# Interface review of a minibinder against a GINS subunit domain-containing protein

The target was a GINS subunit domain-containing protein from Candidatus Lokiarchaeota.

Target sequence: MEKIGIKLEDSLNRVNFIFKNEEITTECINDYNRFSMLGSNFGPFEKGEKYNLPFFVALSLIENNIIKIAVNEKCDNVDVQRFAISERDNQMLLQRETFYFLNKIKEFKFFIEKEVEEKNKPKIDMDRFTSYSTNIVDSRLLKLLKLARSNLTLEDERRLTSSEIILFNKIRELIKIWRTFFLNNK

Starting binder sequence: MKKKRKYESTPPPNILRIIAKQTLLPDDLERFLEEFPDDDADPDDMDDELEDLFDALKKEYVV

Changes in binding were judged by computation, so structures and outcomes alike are predictions rather than laboratory measurements.

## The binder's N-terminal loop and helix 1

The first mutant changed binder Pro11 to Asp, and its predicted effect was unfavorable for binding. In the starting design, which served as the template, this loop proline rested against target Phe35 and Met37. The mutant could not be placed on the target with confidence, so its contacts were unknown, but a charged carboxylate probably suited those hydrophobic neighbors poorly. Pro11 stayed.

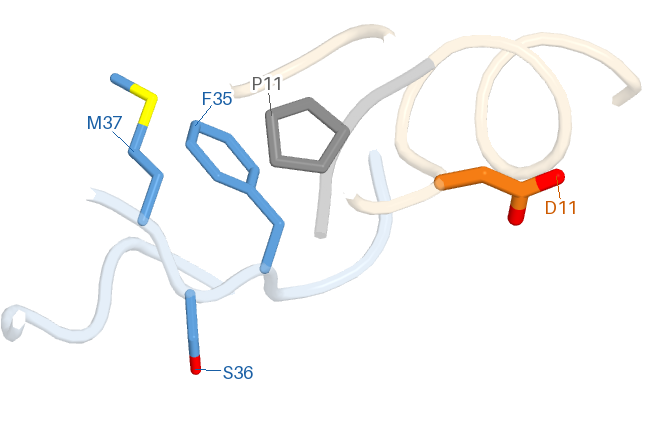
Pro11 to Asp, laid onto the template's pose, with the old side chain gray, the new one orange, and target Phe35, Ser36 and Met37 blue. These views use one predicted model apiece and draw its polar contacts as dashes; the discussion ignores those that don't recur across predictions.

The Thr23 to Tyr mutant was expected to bind less avidly than the template. Thr23, in binder helix 1, had touched target Phe17 and Phe56, and no reliable binding arrangement emerged with tyrosine. The space beside those two rings may have been too small for a third. The mutation was dropped.

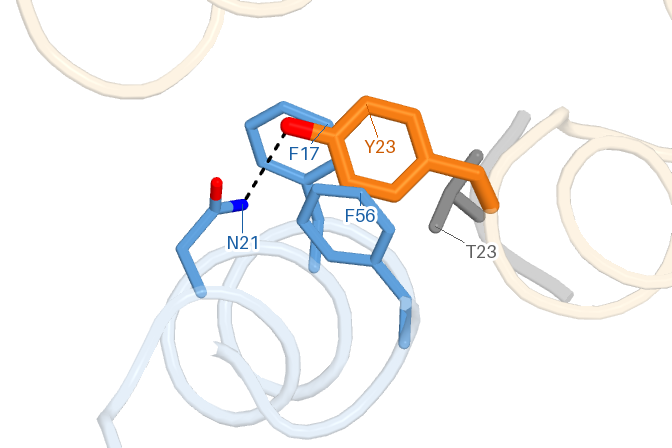
Thr23 to Tyr, shown with target Phe17, Asn21 and Phe56.

## Helices 3 and 1 against the target

For Phe54 to Tyr, modelling indicated improved binding to the target. The phenylalanine, in binder helix 3, had packed against target Phe17, Leu38 and Phe56. Tyrosine kept all three and added a hydrogen bond to target Asn21, while binder Tyr61 gained contact with target Asn13. The hydroxyl apparently reached a polar partner at the edge of a hydrophobic patch without disturbing the ring's packing. This mutant became the template.

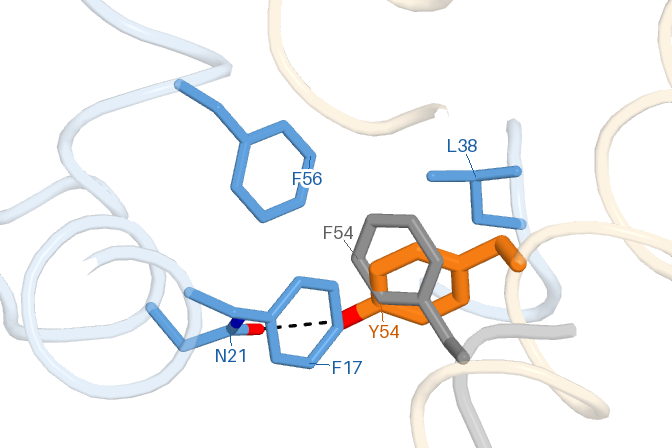
Phe54 to Tyr, shown with target Phe17, Asn21, Leu38 and Phe56.

The computed effect of Asp47 to Arg, also in helix 3, was unfavorable for binding. Both side chains touched target Met37, but the hydrogen bond to the target backbone moved from Leu38 to Ser36. Binder Glu51 took over the bond to Leu38, binder Leu50 shifted from Leu38 to Met37, and binder Ser9 reached target Phe35. Meanwhile, binder Ile19 and Tyr54 lost their packing against target Ser60 and Phe56, respectively. On this template the rearrangement seemingly cost more than it returned, and Asp47 stayed.

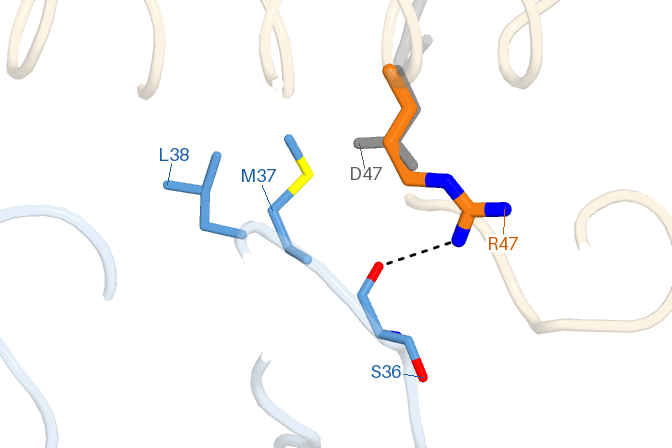
Asp47 to Arg, shown with target Ser36, Met37 and Leu38.

The Ile15 to Thr mutant was predicted to bind far less avidly than the template. Ile15, in binder helix 1, had lain against target Asn64, and the mutant gave no trustworthy model of the complex. That contact alone hardly explained so large a loss, though the smaller, more polar threonine suggested a need for hydrophobic bulk. Isoleucine was retained.

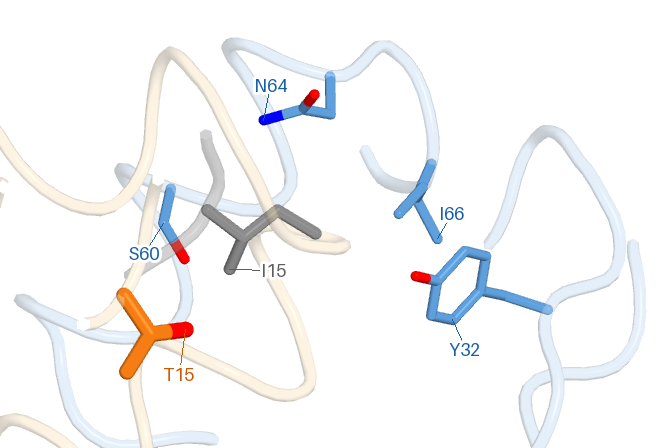
Ile15 to Thr, laid onto the template's pose, with target Tyr32, Ser60, Asn64 and Ile66.

Modelling of Ile18 to Ala, a turn further along helix 1, pointed to improved binding. Isoleucine had contacted target Ser60 and Glu63. Alanine kept only Ser60, but the backbone at binder positions 18 and 19 now hydrogen-bonded to that serine. A smaller side chain plausibly let the helix settle closer. Elsewhere, binder Asp47 lost its hold on target Met37 and Leu38, and binder Tyr54 left target Phe56. The mutation joined Tyr54 in the template.

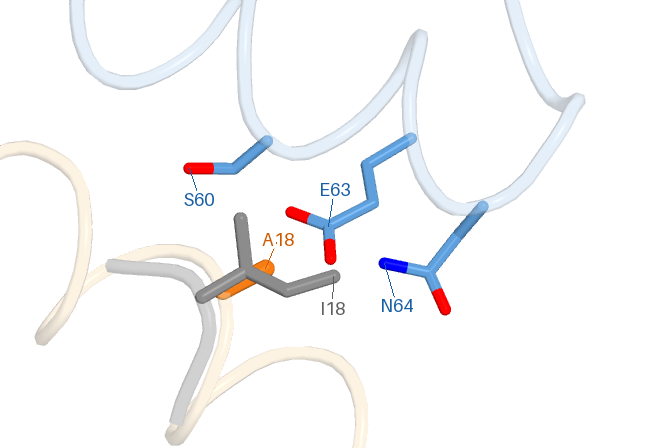
Ile18 to Ala, shown with target Ser60, Glu63 and Asn64.

Tyr61 to Phe, near the end of binder helix 3, was predicted to be neutral for binding. The ring still lay against target Asn13, Arg14 and Phe17, but the hydrogen bond to target Asp10 and a backbone hydrogen bond with Arg14 disappeared. Binder Asp47 and Tyr54 recovered the contacts they had just lost. Either the hydroxyl contributed little or those gains offset its removal. The template kept Tyr61.

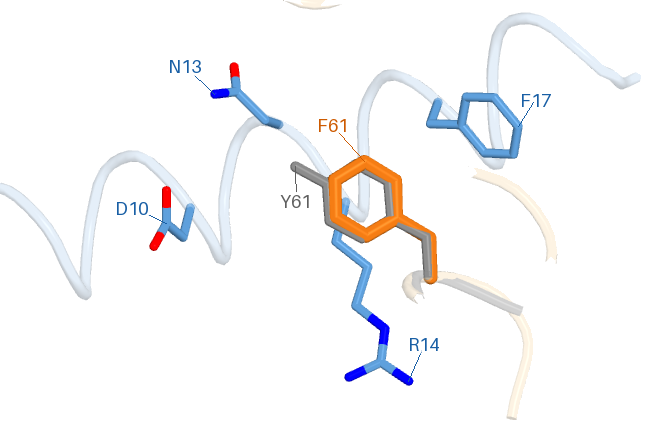
Tyr61 to Phe, shown with target Asp10, Asn13, Arg14 and Phe17.

Asp47 to Arg, now made on the template carrying Ala18, gave a mutant expected to bind more avidly than that template. Here the aspartate had only grazed target Met37 and Leu38, whereas arginine packed against Met37 and hydrogen-bonded to the backbone of target Ser36. Binder Leu50 again reached Met37, and binder Glu51 bonded to the Leu38 backbone, although binder Pro11 and Ile19 lost packing against target Met37 and Ser60, respectively.

The same mutation had thus gone in opposite directions on templates differing only at position 18. Probably arginine displaced a useful aspartate the first time and an almost idle one the second. Arg47 was carried forward.

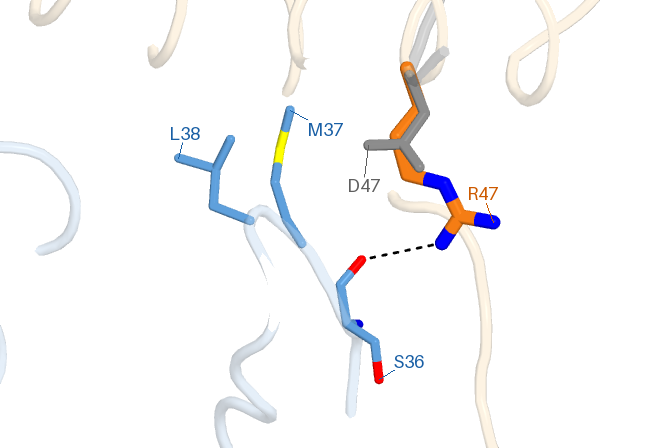
Asp47 to Arg in the Ala18 template, with target Ser36, Met37 and Leu38.

## The loop along the target strand

For Pro11 to Gln, the prediction was impaired binding to the target. Glutamine preserved the proline's contact with target Phe35 and added packing and a hydrogen bond with target Tyr32. However, binder Ser9 lost its hydrogen bonds to the backbone of target Arg34 and Ser36, and binder Leu50 left target Met37. The rigid proline may have held the loop in line with the strand, a role that new side-chain contacts could not replace. The template was unchanged.

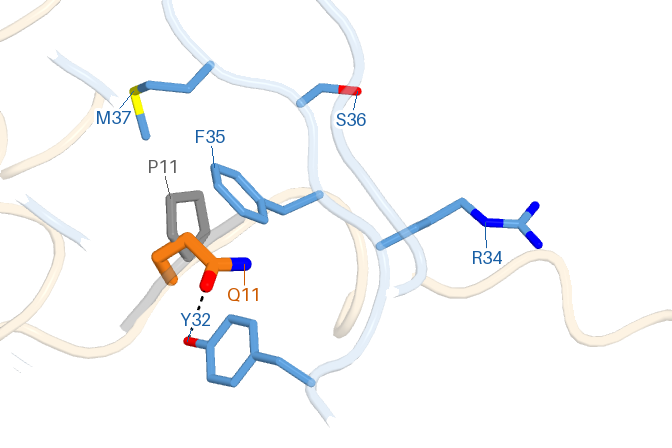
Pro11 to Gln, shown with target Tyr32, Arg34, Phe35, Ser36 and Met37.

The modelled effect of Ser9 to Asn, in the same loop, was favorable for binding. Asparagine gave up the serine's bond to the backbone of target Arg34, kept the backbone-to-backbone bond with target Ser36, and packed against target Phe35. Binder Ile15 also reached Phe35, and binder Pro11 regained target Met37. The longer, flat amide may have seated the loop better along the strand. This mutant became the template.

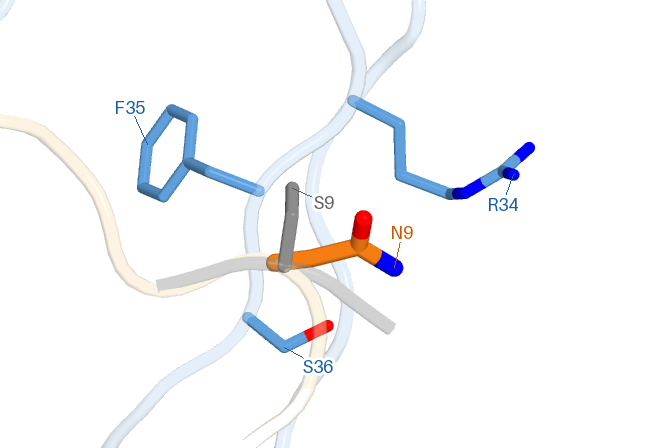
Ser9 to Asn, shown with target Arg34, Phe35 and Ser36.

The Pro11 to Val mutant was predicted to bind less avidly than the template. Valine touched target Phe35 but not Met37. Binder Asn9 and Ile15 both lost Phe35, and the backbone bond between Asn9 and target Ser36 broke. Charged, polar and hydrophobic replacements had now all fared worse, which suggested that proline's shape and backbone restraint mattered beyond its hydrophobicity. Pro11 was kept.

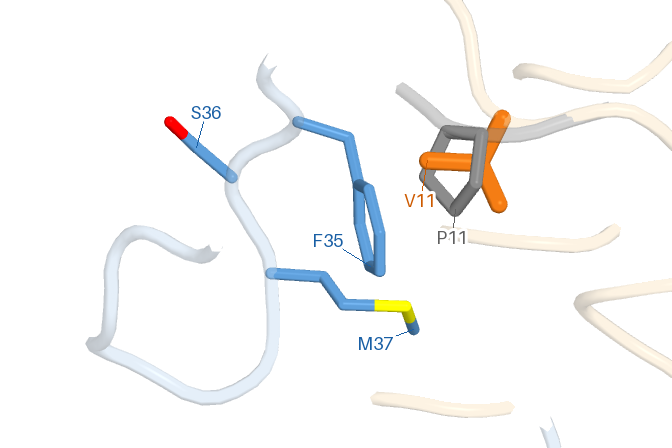
Pro11 to Val, shown with target Phe35, Ser36 and Met37.

## Around target Phe35, Met37 and Asn64

Modelling of Ile15 to Ala indicated greatly impaired binding. The helix 1 isoleucine had spanned target Phe35 and Asn64, while alanine scarcely reached Asn64. Binder Asn9 and Asn14 lost their hydrogen bonds to target Ser36 and Asn64, respectively, and binder Ile19 came away from target Met37. Together with the threonine mutant, this implied that a bulky nonpolar residue here braced both loop and helix. The mutation was discarded.

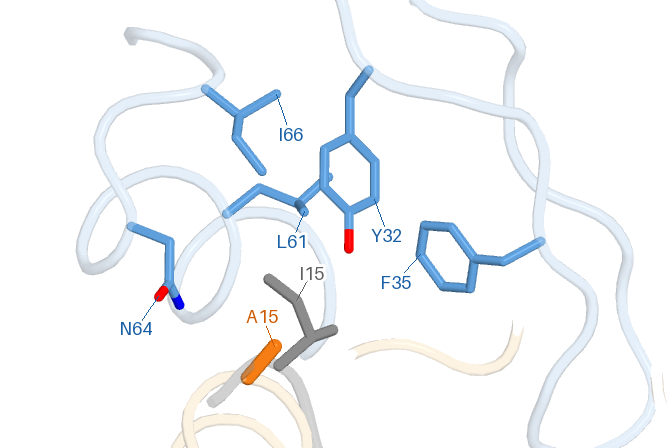
Ile15 to Ala, shown with target Tyr32, Phe35, Leu61, Asn64 and Ile66.

Leu50 to Ala, in binder helix 3, had a neutral predicted effect on binding. Leucine had leaned on target Met37, which alanine only brushed. Binder Pro11 also lost Met37, but binder Glu51 moved against it and binder Ile15 gained target Tyr32. With several binder residues surrounding that methionine, the leucine appeared dispensable. The template nevertheless kept Leu50.

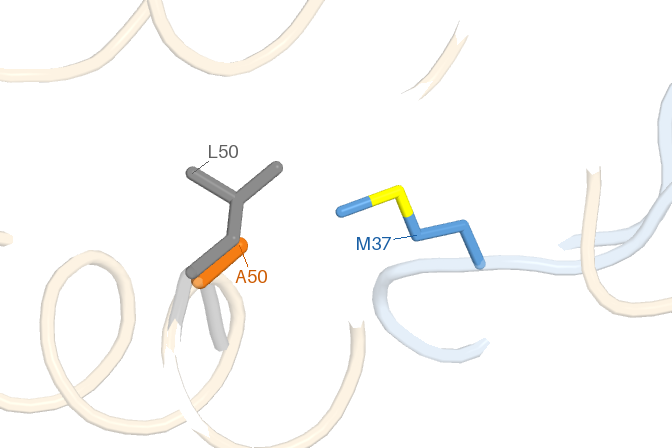
Leu50 to Ala, shown with target Met37.

The Thr10 to Lys mutant was expected to bind far less avidly than the template. This binder loop position made only glancing contact, with target Ser36 as threonine and target Phe35 as lysine. Binder Pro12 gained target Tyr32, and binder Pro11 lost target Met37. These small shifts did not account for the size of the loss; the β-branched threonine may have supported an extended loop conformation. Thr10 stayed.

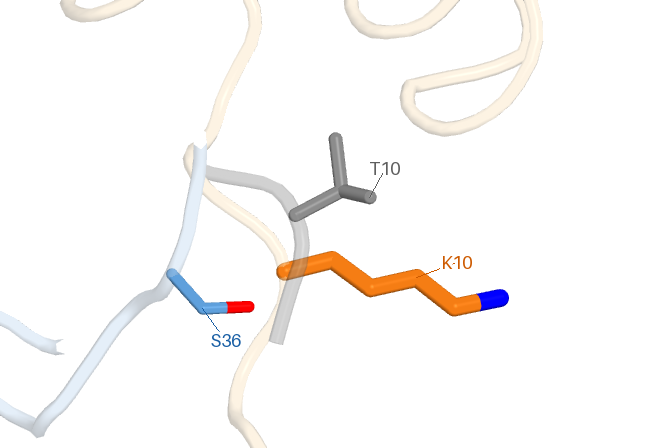
Thr10 to Lys, shown with target Ser36.

For Asn14 to Asp, in binder helix 1, modelling showed essentially unaltered binding. The asparagine's hydrogen bond to target Asn64 gave way to a marginal contact, and binder Ile15 picked up target Tyr32. That hydrogen bond seemed to be worth little or to be easily offset. The mutation was not adopted.

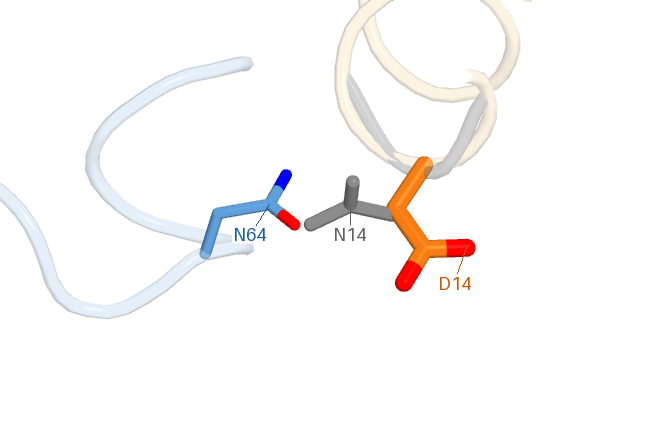
Asn14 to Asp, shown with target Asn64.

The computed effect of Leu16 to Met, also in helix 1, was neutral for binding. Both side chains rested on target Met37, and in the mutant binder Glu51 joined that contact while binder Ile15 reached target Tyr32. One hydrophobic residue apparently stood in for another of similar size. Leu16 remained.

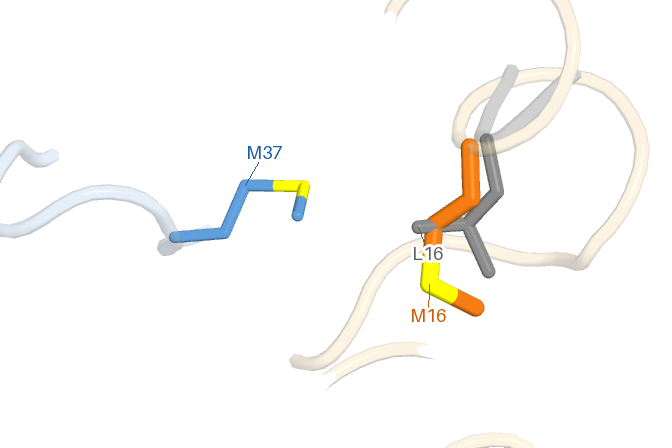
Leu16 to Met, shown with target Met37.

## The interface as a whole

The best design overall carried Ser9 to Asn, Ile18 to Ala, Asp47 to Arg and Phe54 to Tyr. It was predicted to bind far better than the starting design, and its interface was modelled with confidence.

Final binder sequence: MKKKRKYENTPPPNILRAIAKQTLLPDDLERFLEEFPDDDADPDDMRDELEDLYDALKKEYVV

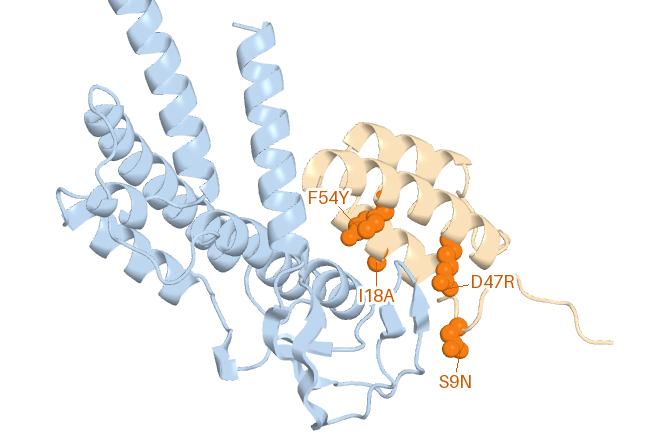
The whole final complex, with the target pale blue, the binder pale orange, and side chains that differ from the start as orange spheres.

Along the target strand from Phe35 to Met37, the predictions favored a binder loop with asparagine at 9, threonine at 10 and proline at 11, paired through its backbone with target Ser36. In binder helix 1 they favored hydrophobic bulk at 15, against target Phe35 and Asn64, and a small side chain at 18, beside target Ser60.

In binder helix 3 they preferred tyrosine at 54, against target Phe17 and Leu38, although its hydrogen bond to target Asn21 was absent from the final model. Arginine at 47, reaching the target backbone, was favored only with Ala18 present. Binder positions 14, 16, 50 and 61 each tolerated the one replacement tried.

Above all, the predictions argued against shrinking binder Ile15 or placing lysine at 10. They also disfavored replacing binder Pro11 or putting a ring as large as tyrosine at 23.